Engineer: The target is a Bacteroidota protein containing a stress responsive A/B barrel domain.

Target sequence: MIKHIVFFRLLPGLREAGAADLLEEVSYQLGLLPALVPGILNFEICRNIAVDPKAADIVLVSEFTDTDALKAYQIHPAHLAFVEWNRNKCPKMAVADYEF

Starting nanobody: EVQLLESGGGEVQPGGSLRLSCAASGFTFSRSALSWYRQAPGKQREWVSVILPDGGTNYAESVKGRFTISRDNAKNTLYLQMSSLRAEDTAVYYCAKFDVDKIRGRMYWGQGTLVTVKP

Here is the predicted structure of the unmutated complex.
């Protein structure tokens, strides 16, 4: 199985007033994917609680059967739509994929 | 609290049919997307089907044309009608829901119901 972990961080200009509401909206939109994209075996969205200049804002932890299932998720139209909608809000900061 | 309880599993001959049910509580059922998953002995869990709040459905290729997902919003119950069953359909079947609140999203799982297709 593949663990797919993504760290998302708000763009610098968006980290002030209204950030909490925007993070809730990003989490909501990301959370639509398990119903729209086949083959997601587990999906967890968390708000990061670390206090650090390098901390991400949202952490996604997800699971897939293999690398082919992960690729199918990444190219799925619903995932691509989320990525485009999110690109000027809370883009991915880092990603980790590992077998388990 | 979100609760999901599957029922309707059992033994069946190849080519036979079963209907699985999932009783749901603790959330607004009619506004939720709901899914079926399965896990065969010694195998990884796999996605089977989803039904969206608007009634849209999708299926794994391995079950298309044989399985039908449906919901009864008045009874807060999700269904999976299985037909033309094969030995490879033998598995524990789970209903599942993804939910996100303001700070966390996660999968919720039922306890599962066993379907055995006799050789």
């Amino acid at each position: 199985m593949i663990k797919h972990i993504v760290f998302f961080r708000l763009l610098p200009g968006l980290r002030e007033a209204g950030a909490a509401d925007l993070l809730e909206e990003v989490s909501y939109q990301l959370g639509l994917l398990p119903a729209l994209v086949p083959g997601i075996l587990n999906f967890e969205i968390c708000r990061n609680i670390a206090v650090d200049p390098k901390a991400a804002d949202i952490v996604l932890v997800s699971e897939f059967t293999d690398t082919d299932a992960l690729k199918a998720y990444q190219i799925h139209p619903a995932h691509l739509a989320f990525v485009e909608w999110n690109r000027n809000k809370c883009p991915k900061m880092a990603v980790a994929d590992y077998e388990f | 609290e979100v609760q999901l309880l599957e029922s309707g599993g059992g033994e069946v001959q190849p080519g036979g049919s079963l209907r699985l049910s999932c009783a749901a509580s603790g959330f607004t059922f009619s506004r939720s997307a709901l899914s079926w998953y399965r896990q065969a002995p010694g195998k990884q869990r796999e996605w089977v089907s989803v039904i969206l709040p608007d009634g849209g459905t999708n299926y794994a290729e391995s079950v298309k044309g044989r399985f039908t997902i449906s919901r009864d919003n008045a009874k807060n119950t999700l269904y999976l009608q299985m037909s033309s069953l094969r030995a490879e359909d033998t598995a524990v079947y789970y209903c599942a829901k993804f939910d996100v609140d303001k700070i966390r999203g996660r999968m919720y799982w039922g306890q599962g119901t066993l379907v055995t297709v006799k050789p």

Analyst: All the structures and outcomes here are computed predictions, and none is confirmed by experiment.

Engineer: Would Arg104 to Thr with Gly105 to Tyr, in the binder's CDR3, tighten or loosen the grip on the target?

Analyst: Loosen it sharply, the predictions say. In the starting design, Arg104 forms a salt bridge with target Glu44, and Gly105 makes a backbone hydrogen bond with target Ile45 on the same strand. The candidate has no reliable pose, and the two swaps' effects can't be separated.

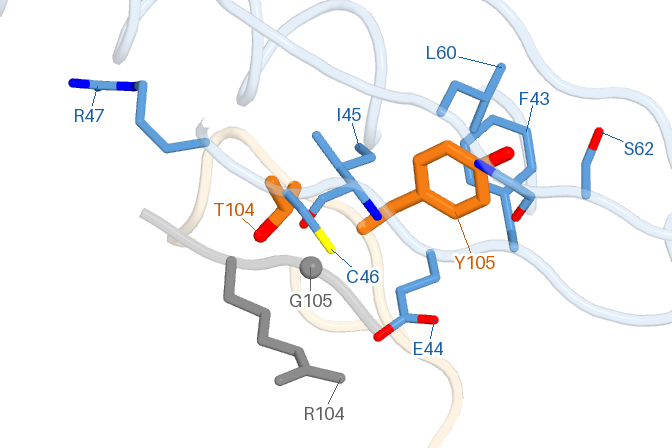
Arg104 to Thr and Gly105 to Tyr are laid onto the earlier pose near target Glu44 and Ile45, with old side chains gray, new ones orange and target residues blue. The close-ups each come from a single predicted structure, whose polar contacts are dashed; the discussion ignores those that don't recur across predictions.

Engineer: Is Phe98 to Trp in CDR3 something I'd regret ordering, binding-wise?

Analyst: Probably; predicted binding gets far worse. Phe98 rests against target Gly31, Pro34, Phe43 and Ile45, between a helix and a strand. Trp may be too bulky there, though no dependable pose emerges to show it.

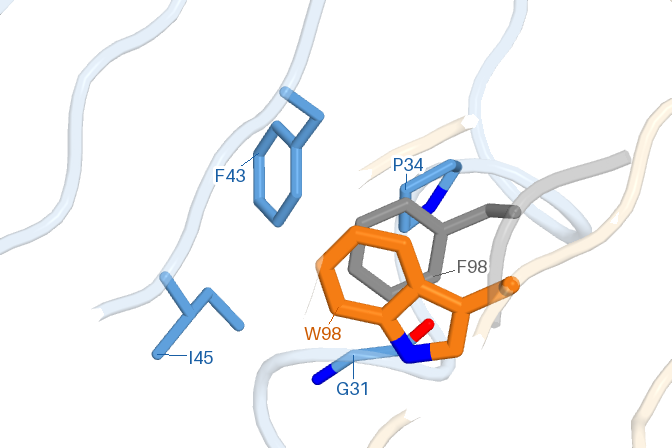
Phe98 to Trp is shown among target Gly31, Pro34, Phe43 and Ile45.

Engineer: Any binding benefit from Phe98 to Val?

Analyst: None. It's a large predicted liability, and the binder's placement becomes uncertain. Val may be too short to span the surface Phe covers, so the site seems particular about size.

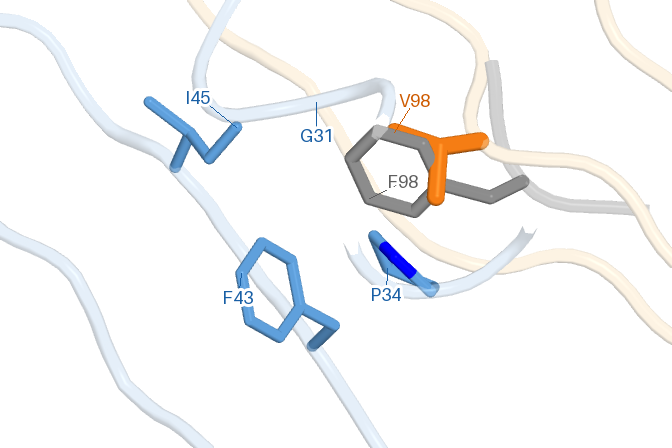
Phe98 to Val is shown among target Gly31, Pro34, Phe43 and Ile45.

Engineer: Would Arg106 to Asn in CDR3 tighten or loosen the grip?

Analyst: Loosen it greatly, as modelled. Arg106 only grazes target Phe43, and the candidate can't be placed with confidence. The contacts don't explain so large a loss.

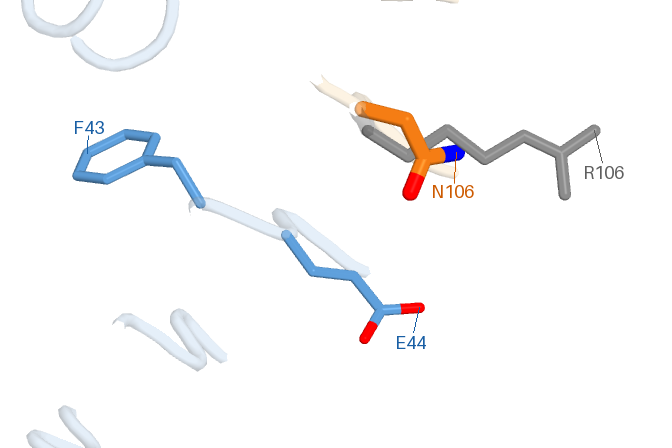
Arg106 to Asn appears beside target Phe43 and Glu44.

Engineer: Would I regret ordering Leu52 to Met in CDR2?

Analyst: Not really; predicted binding is about the same. Both hydrophobic side chains lie against target Ala35. The starting design remains the current lead.

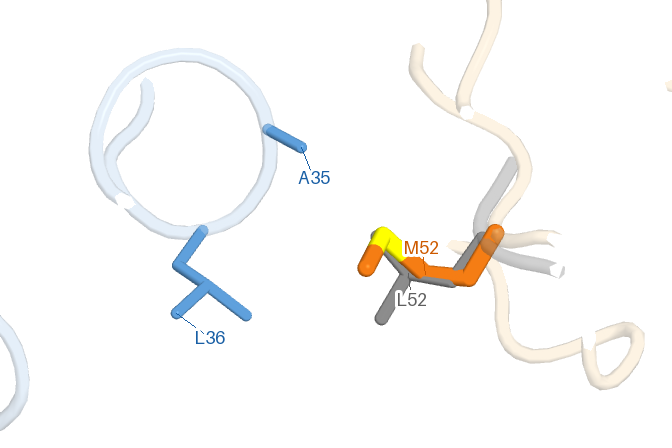
Leu52 to Met appears beside target Ala35 and Leu36.

Engineer: Any benefit from the binder's Arg104 to Lys with Gly105 to Ala?

Analyst: None; expected binding falls steeply. Lys keeps the charge and Ala adds only a methyl group, yet there is no trustworthy pose in which to look for the bonds to target Glu44 and Ile45. Either swap could be responsible.

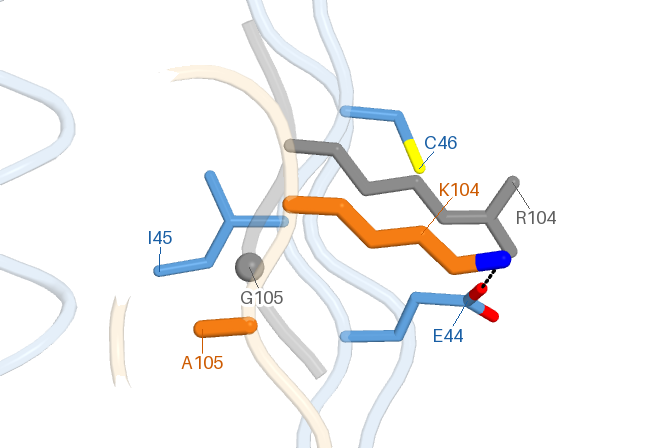
Arg104 to Lys and Gly105 to Ala are drawn with target Glu44, Ile45 and Cys46.

Engineer: Would Ala33 to Val in CDR1, with Ile103 to Phe in CDR3, tighten or loosen the hold?

Analyst: Loosen it a great deal, by prediction. Ala33 just brushes target Ala35, and Ile103 skims target Ile45, Cys46 and Arg47. Both swaps add bulk, but without a settled pose, crowding is only a guess.

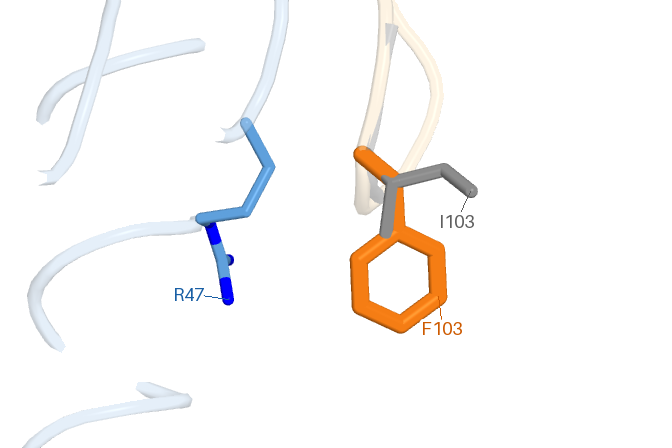
Ile103 to Phe is drawn with target Arg47.

Engineer: Is the binder's Arg106 to Phe an order I'd regret?

Analyst: Probably; computed binding gets worse, though less so than with Asn. The pose is again uncertain. Arg's length or charge may matter more than its faint contact with target Phe43 suggests.

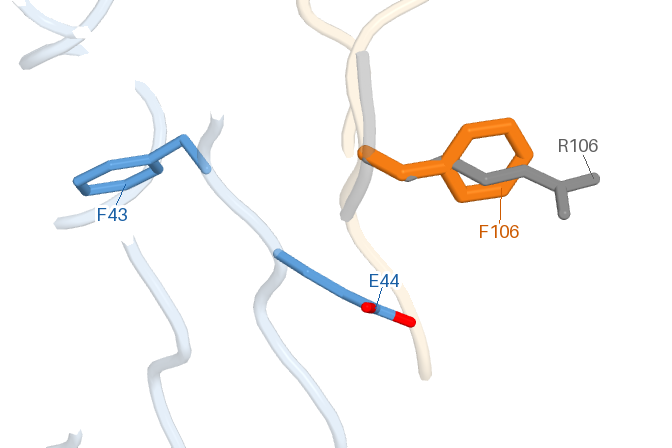
Arg106 to Phe is shown near target Phe43 and Glu44.

Engineer: Any binding benefit from Lys102 to Gly in CDR3?

Analyst: Yes, a large predicted benefit. Lys102 leans on target Glu24, whereas Gly hardly meets Glu24 or Ser27 of that helix. The gain appears next door, where binder Ile103 now packs against target Leu23 and Ile58 and hydrogen-bonds through its backbone to target Ser27. Glycine's flexibility or small size may let the loop settle closer. This candidate becomes the current lead.

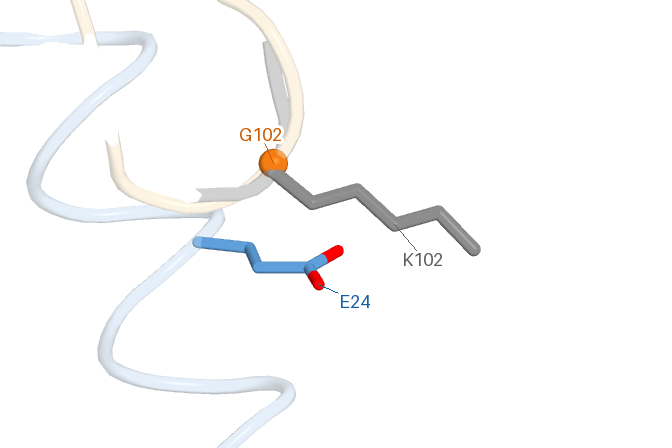
Lys102 to Gly is shown near target Glu24.

Engineer: Would adding Val50 to Gly in CDR2 and Arg104 to Gln in CDR3 tighten or loosen the grip?

Analyst: Tighten it, the predictions say. In the current lead, Arg104 only skims target Ile45 and Arg47. Gln lies against target Cys46 and Arg47 and hydrogen-bonds to the latter's backbone, and a neutral amide may suit that positive neighbour.

Gly50 gives up most of Val's contact with target Ala35, but binder Trp47 now bonds to the backbone of target Pro34 and packs against target Leu36. Binder Asn58 also bonds to that leucine's backbone. Neither swap can take sole credit, and both carry forward.

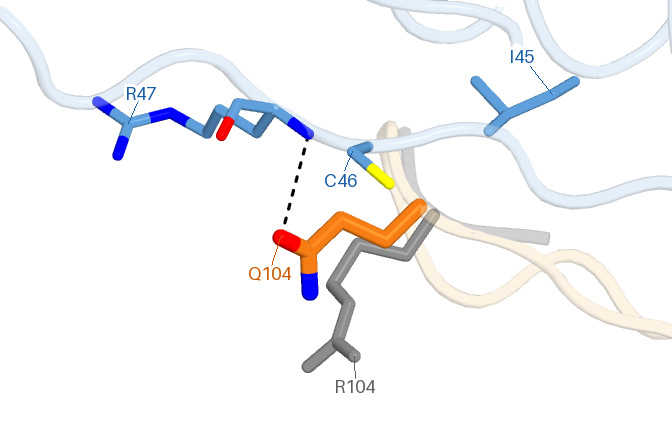
Arg104 to Gln appears alongside target Ile45, Cys46 and Arg47.

Engineer: Would I regret following that with the binder's Gly50 to Met?

Analyst: Probably; modelled binding gets much worse. Met reaches target Ala35 and Pro38, and a few contacts form nearby, but binder Trp47 and Asn58 lose their hold on target Pro34 and Leu36. A long side chain here seems to keep its neighbours from the end of the helix.

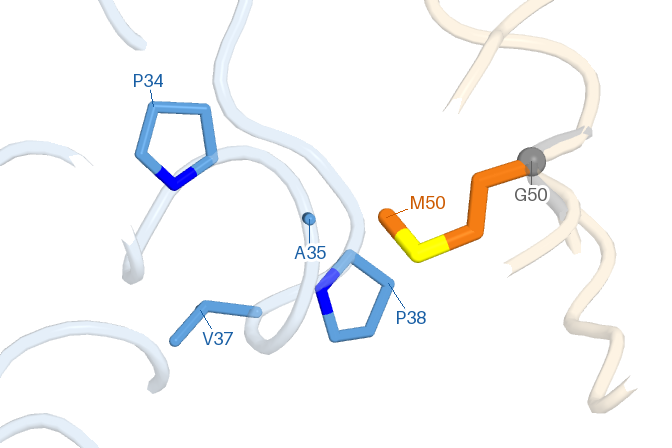
Gly50 to Met is shown near target Ala35 and Pro38, with the old binder laid onto the new pose.

Engineer: Any benefit from the binder's Gln104 to Trp?

Analyst: None. It's a predicted liability. Trp contacts target Glu44 and Cys46 and hydrogen-bonds to Glu44, but gives up Gln's contacts with target Arg47. Although new hydrogen bonds form elsewhere, binder Phe98, Val100 and Ile103 lose their packing against target Pro34, Ser27 and Leu23, respectively. The ring may shift the loop.

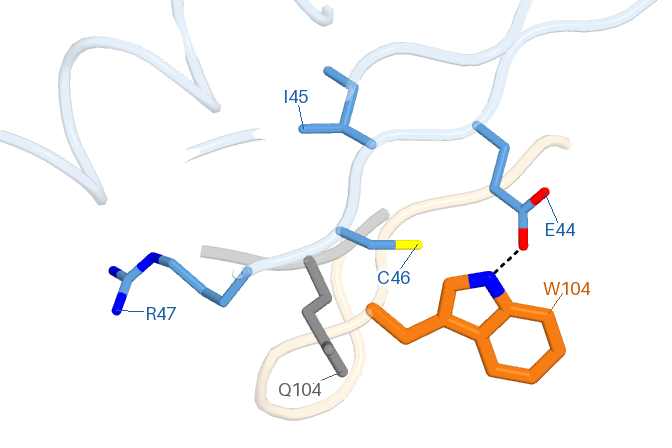
Gln104 to Trp is drawn with target Glu44, Cys46 and Arg47.

Engineer: Would the binder's Gly102 to Asn tighten or loosen the hold?

Analyst: Loosen it, as computed. Asn finds no stable partner, and binder Ile103 loses its contacts with target Leu23, Glu24 and Ser27. With Lys also trailing Gly, this position appears to do best without a side chain.

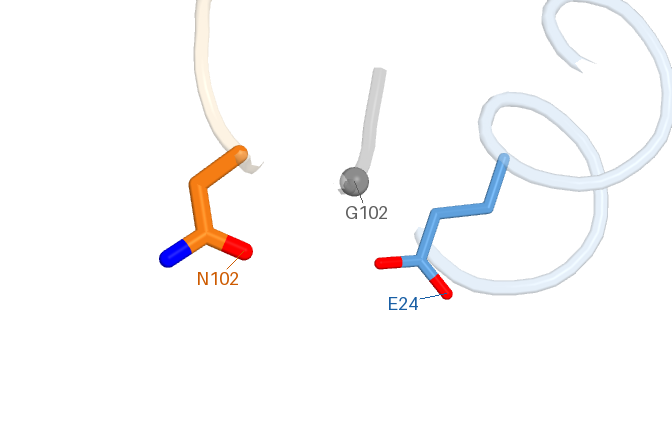
Gly102 to Asn is drawn with target Glu24.

Engineer: Is the binder's Gln104 to Phe something I'd regret?

Analyst: Probably; predicted binding weakens. Like Trp, Phe lies against target Glu44 and Cys46, and binder Val100 slips off target Ser27. Neither ring keeps Gln's hydrogen bond to the backbone of target Arg47, which may account for part of both losses.

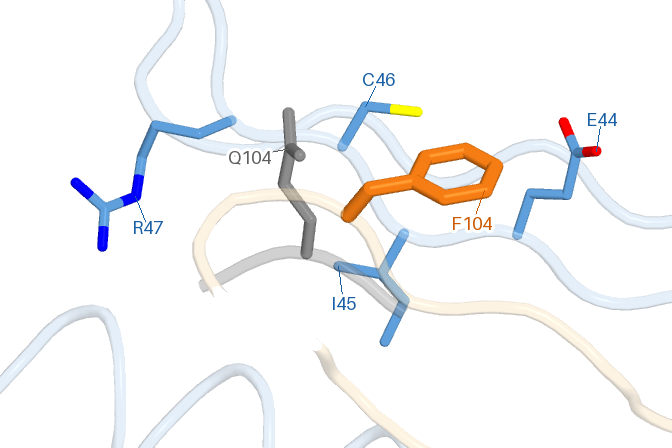
Gln104 to Phe appears beside target Glu44, Cys46 and Arg47.

Engineer: Any binding benefit from Met107 to Lys in CDR3?

Analyst: None; the expected cost is large. In the current lead, Met107 packs against target Pro34, Asn42 and Phe43 and pairs its backbone with that of Phe43. Lys trades all this for a hydrogen bond to the backbone of target Ile40. Binder Tyr37 loses its own bond there, and binder Trp47 shifts its bond from target Pro34 to Ala35. A charge seems ill suited to this largely nonpolar patch.

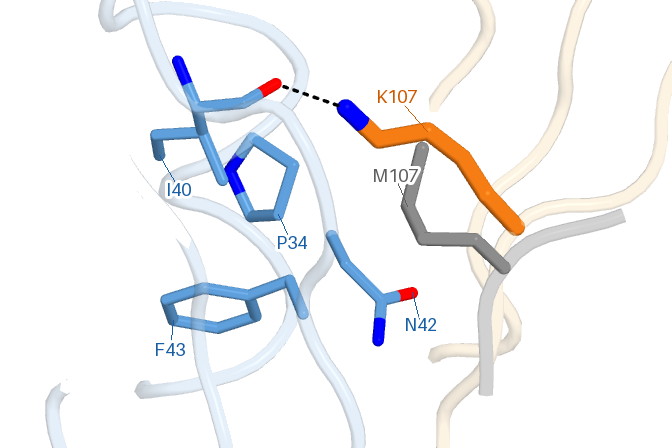
Met107 to Lys is shown among target Pro34, Ile40, Asn42 and Phe43.

Engineer: Would Ala33 to Ser in CDR1 tighten or loosen the grip?

Analyst: Tighten it, by prediction. Ala lightly brushes target Leu32 and Ala35, and Ser also grazes target Gly31. Further away, binder Arg106 comes to rest against target Glu44. Ser shows no hydrogen bond to the target, so the contacts leave the gain largely unexplained. The swap joins the current lead.

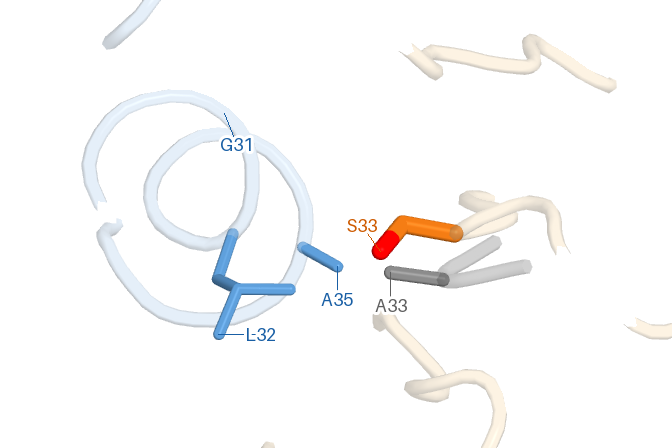
Ala33 to Ser is shown near target Gly31, Leu32 and Ala35.

Engineer: Would I regret ordering Ile103 to Phe with Met107 to Leu, both in CDR3?

Analyst: Probably; modelled binding gets worse. Leu keeps Met's contacts with target Asn42 and Phe43. Phe reaches target Ala20, but loses Ile's packing against target Ile58 and the hydrogen bond to target Ser27. Binder Arg45, Val100 and Gln104 also lose contacts with target Leu41, Tyr28 and Cys46, respectively. That casts suspicion on Phe, but neither swap is tested alone.

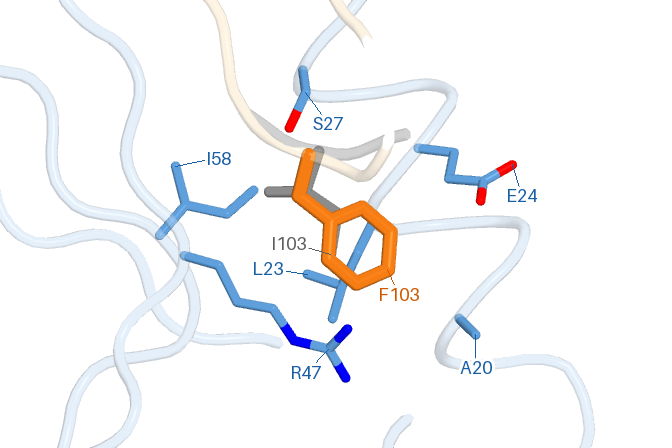
Ile103 to Phe is drawn with target Ala20, Leu23, Ser27 and Ile58.

Engineer: Which design ranks best overall?

Analyst: The one carrying Ala33 to Ser, Val50 to Gly, Lys102 to Gly and Arg104 to Gln. Its predicted binding is far better than the starting design's, and its interface is modelled with confidence.

Its sequence: EVQLLESGGGEVQPGGSLRLSCAASGFTFSRSSLSWYRQAPGKQREWVSGILPDGGTNYAESVKGRFTISRDNAKNTLYLQMSSLRAEDTAVYYCAKFDVDGIQGRMYWGQGTLVTVKP

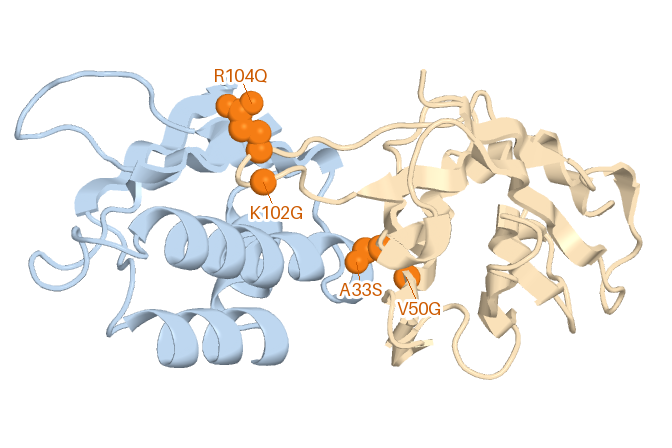
The whole final complex shows the target in pale blue and the binder in pale orange, with side chains that differ from the start as orange spheres.

Engineer: What does this target want from a binder?

Analyst: The predictions favor a CDR3 that pairs with the target's strand, through the backbones of binder Gly105 and Met107, while pressing hydrophobic side chains against the adjacent helix. On the binder, that means Phe at 98, Val at 100, Ile at 103 and a nonpolar residue such as Met at 107, with Gln104 bonding to the backbone of target Arg47. Framework Tyr37, Arg45 and Trp47, along with Asn58 in CDR2, add hydrogen bonds to the target's backbone.

They also favor Gly at binder positions 50 and 102, apparently to let neighbours reach the target, and, for less clear reasons, Ser at 33 and Arg at 106. Position 52 accepts Leu or Met in the starting design. The swaps to avoid are Trp or Val at 98, Met at 50, a side chain at 102, aromatic rings at 104 and Lys at 107. Replacing Gly105 or enlarging Ile103 also looks risky, though that evidence comes only from paired swaps.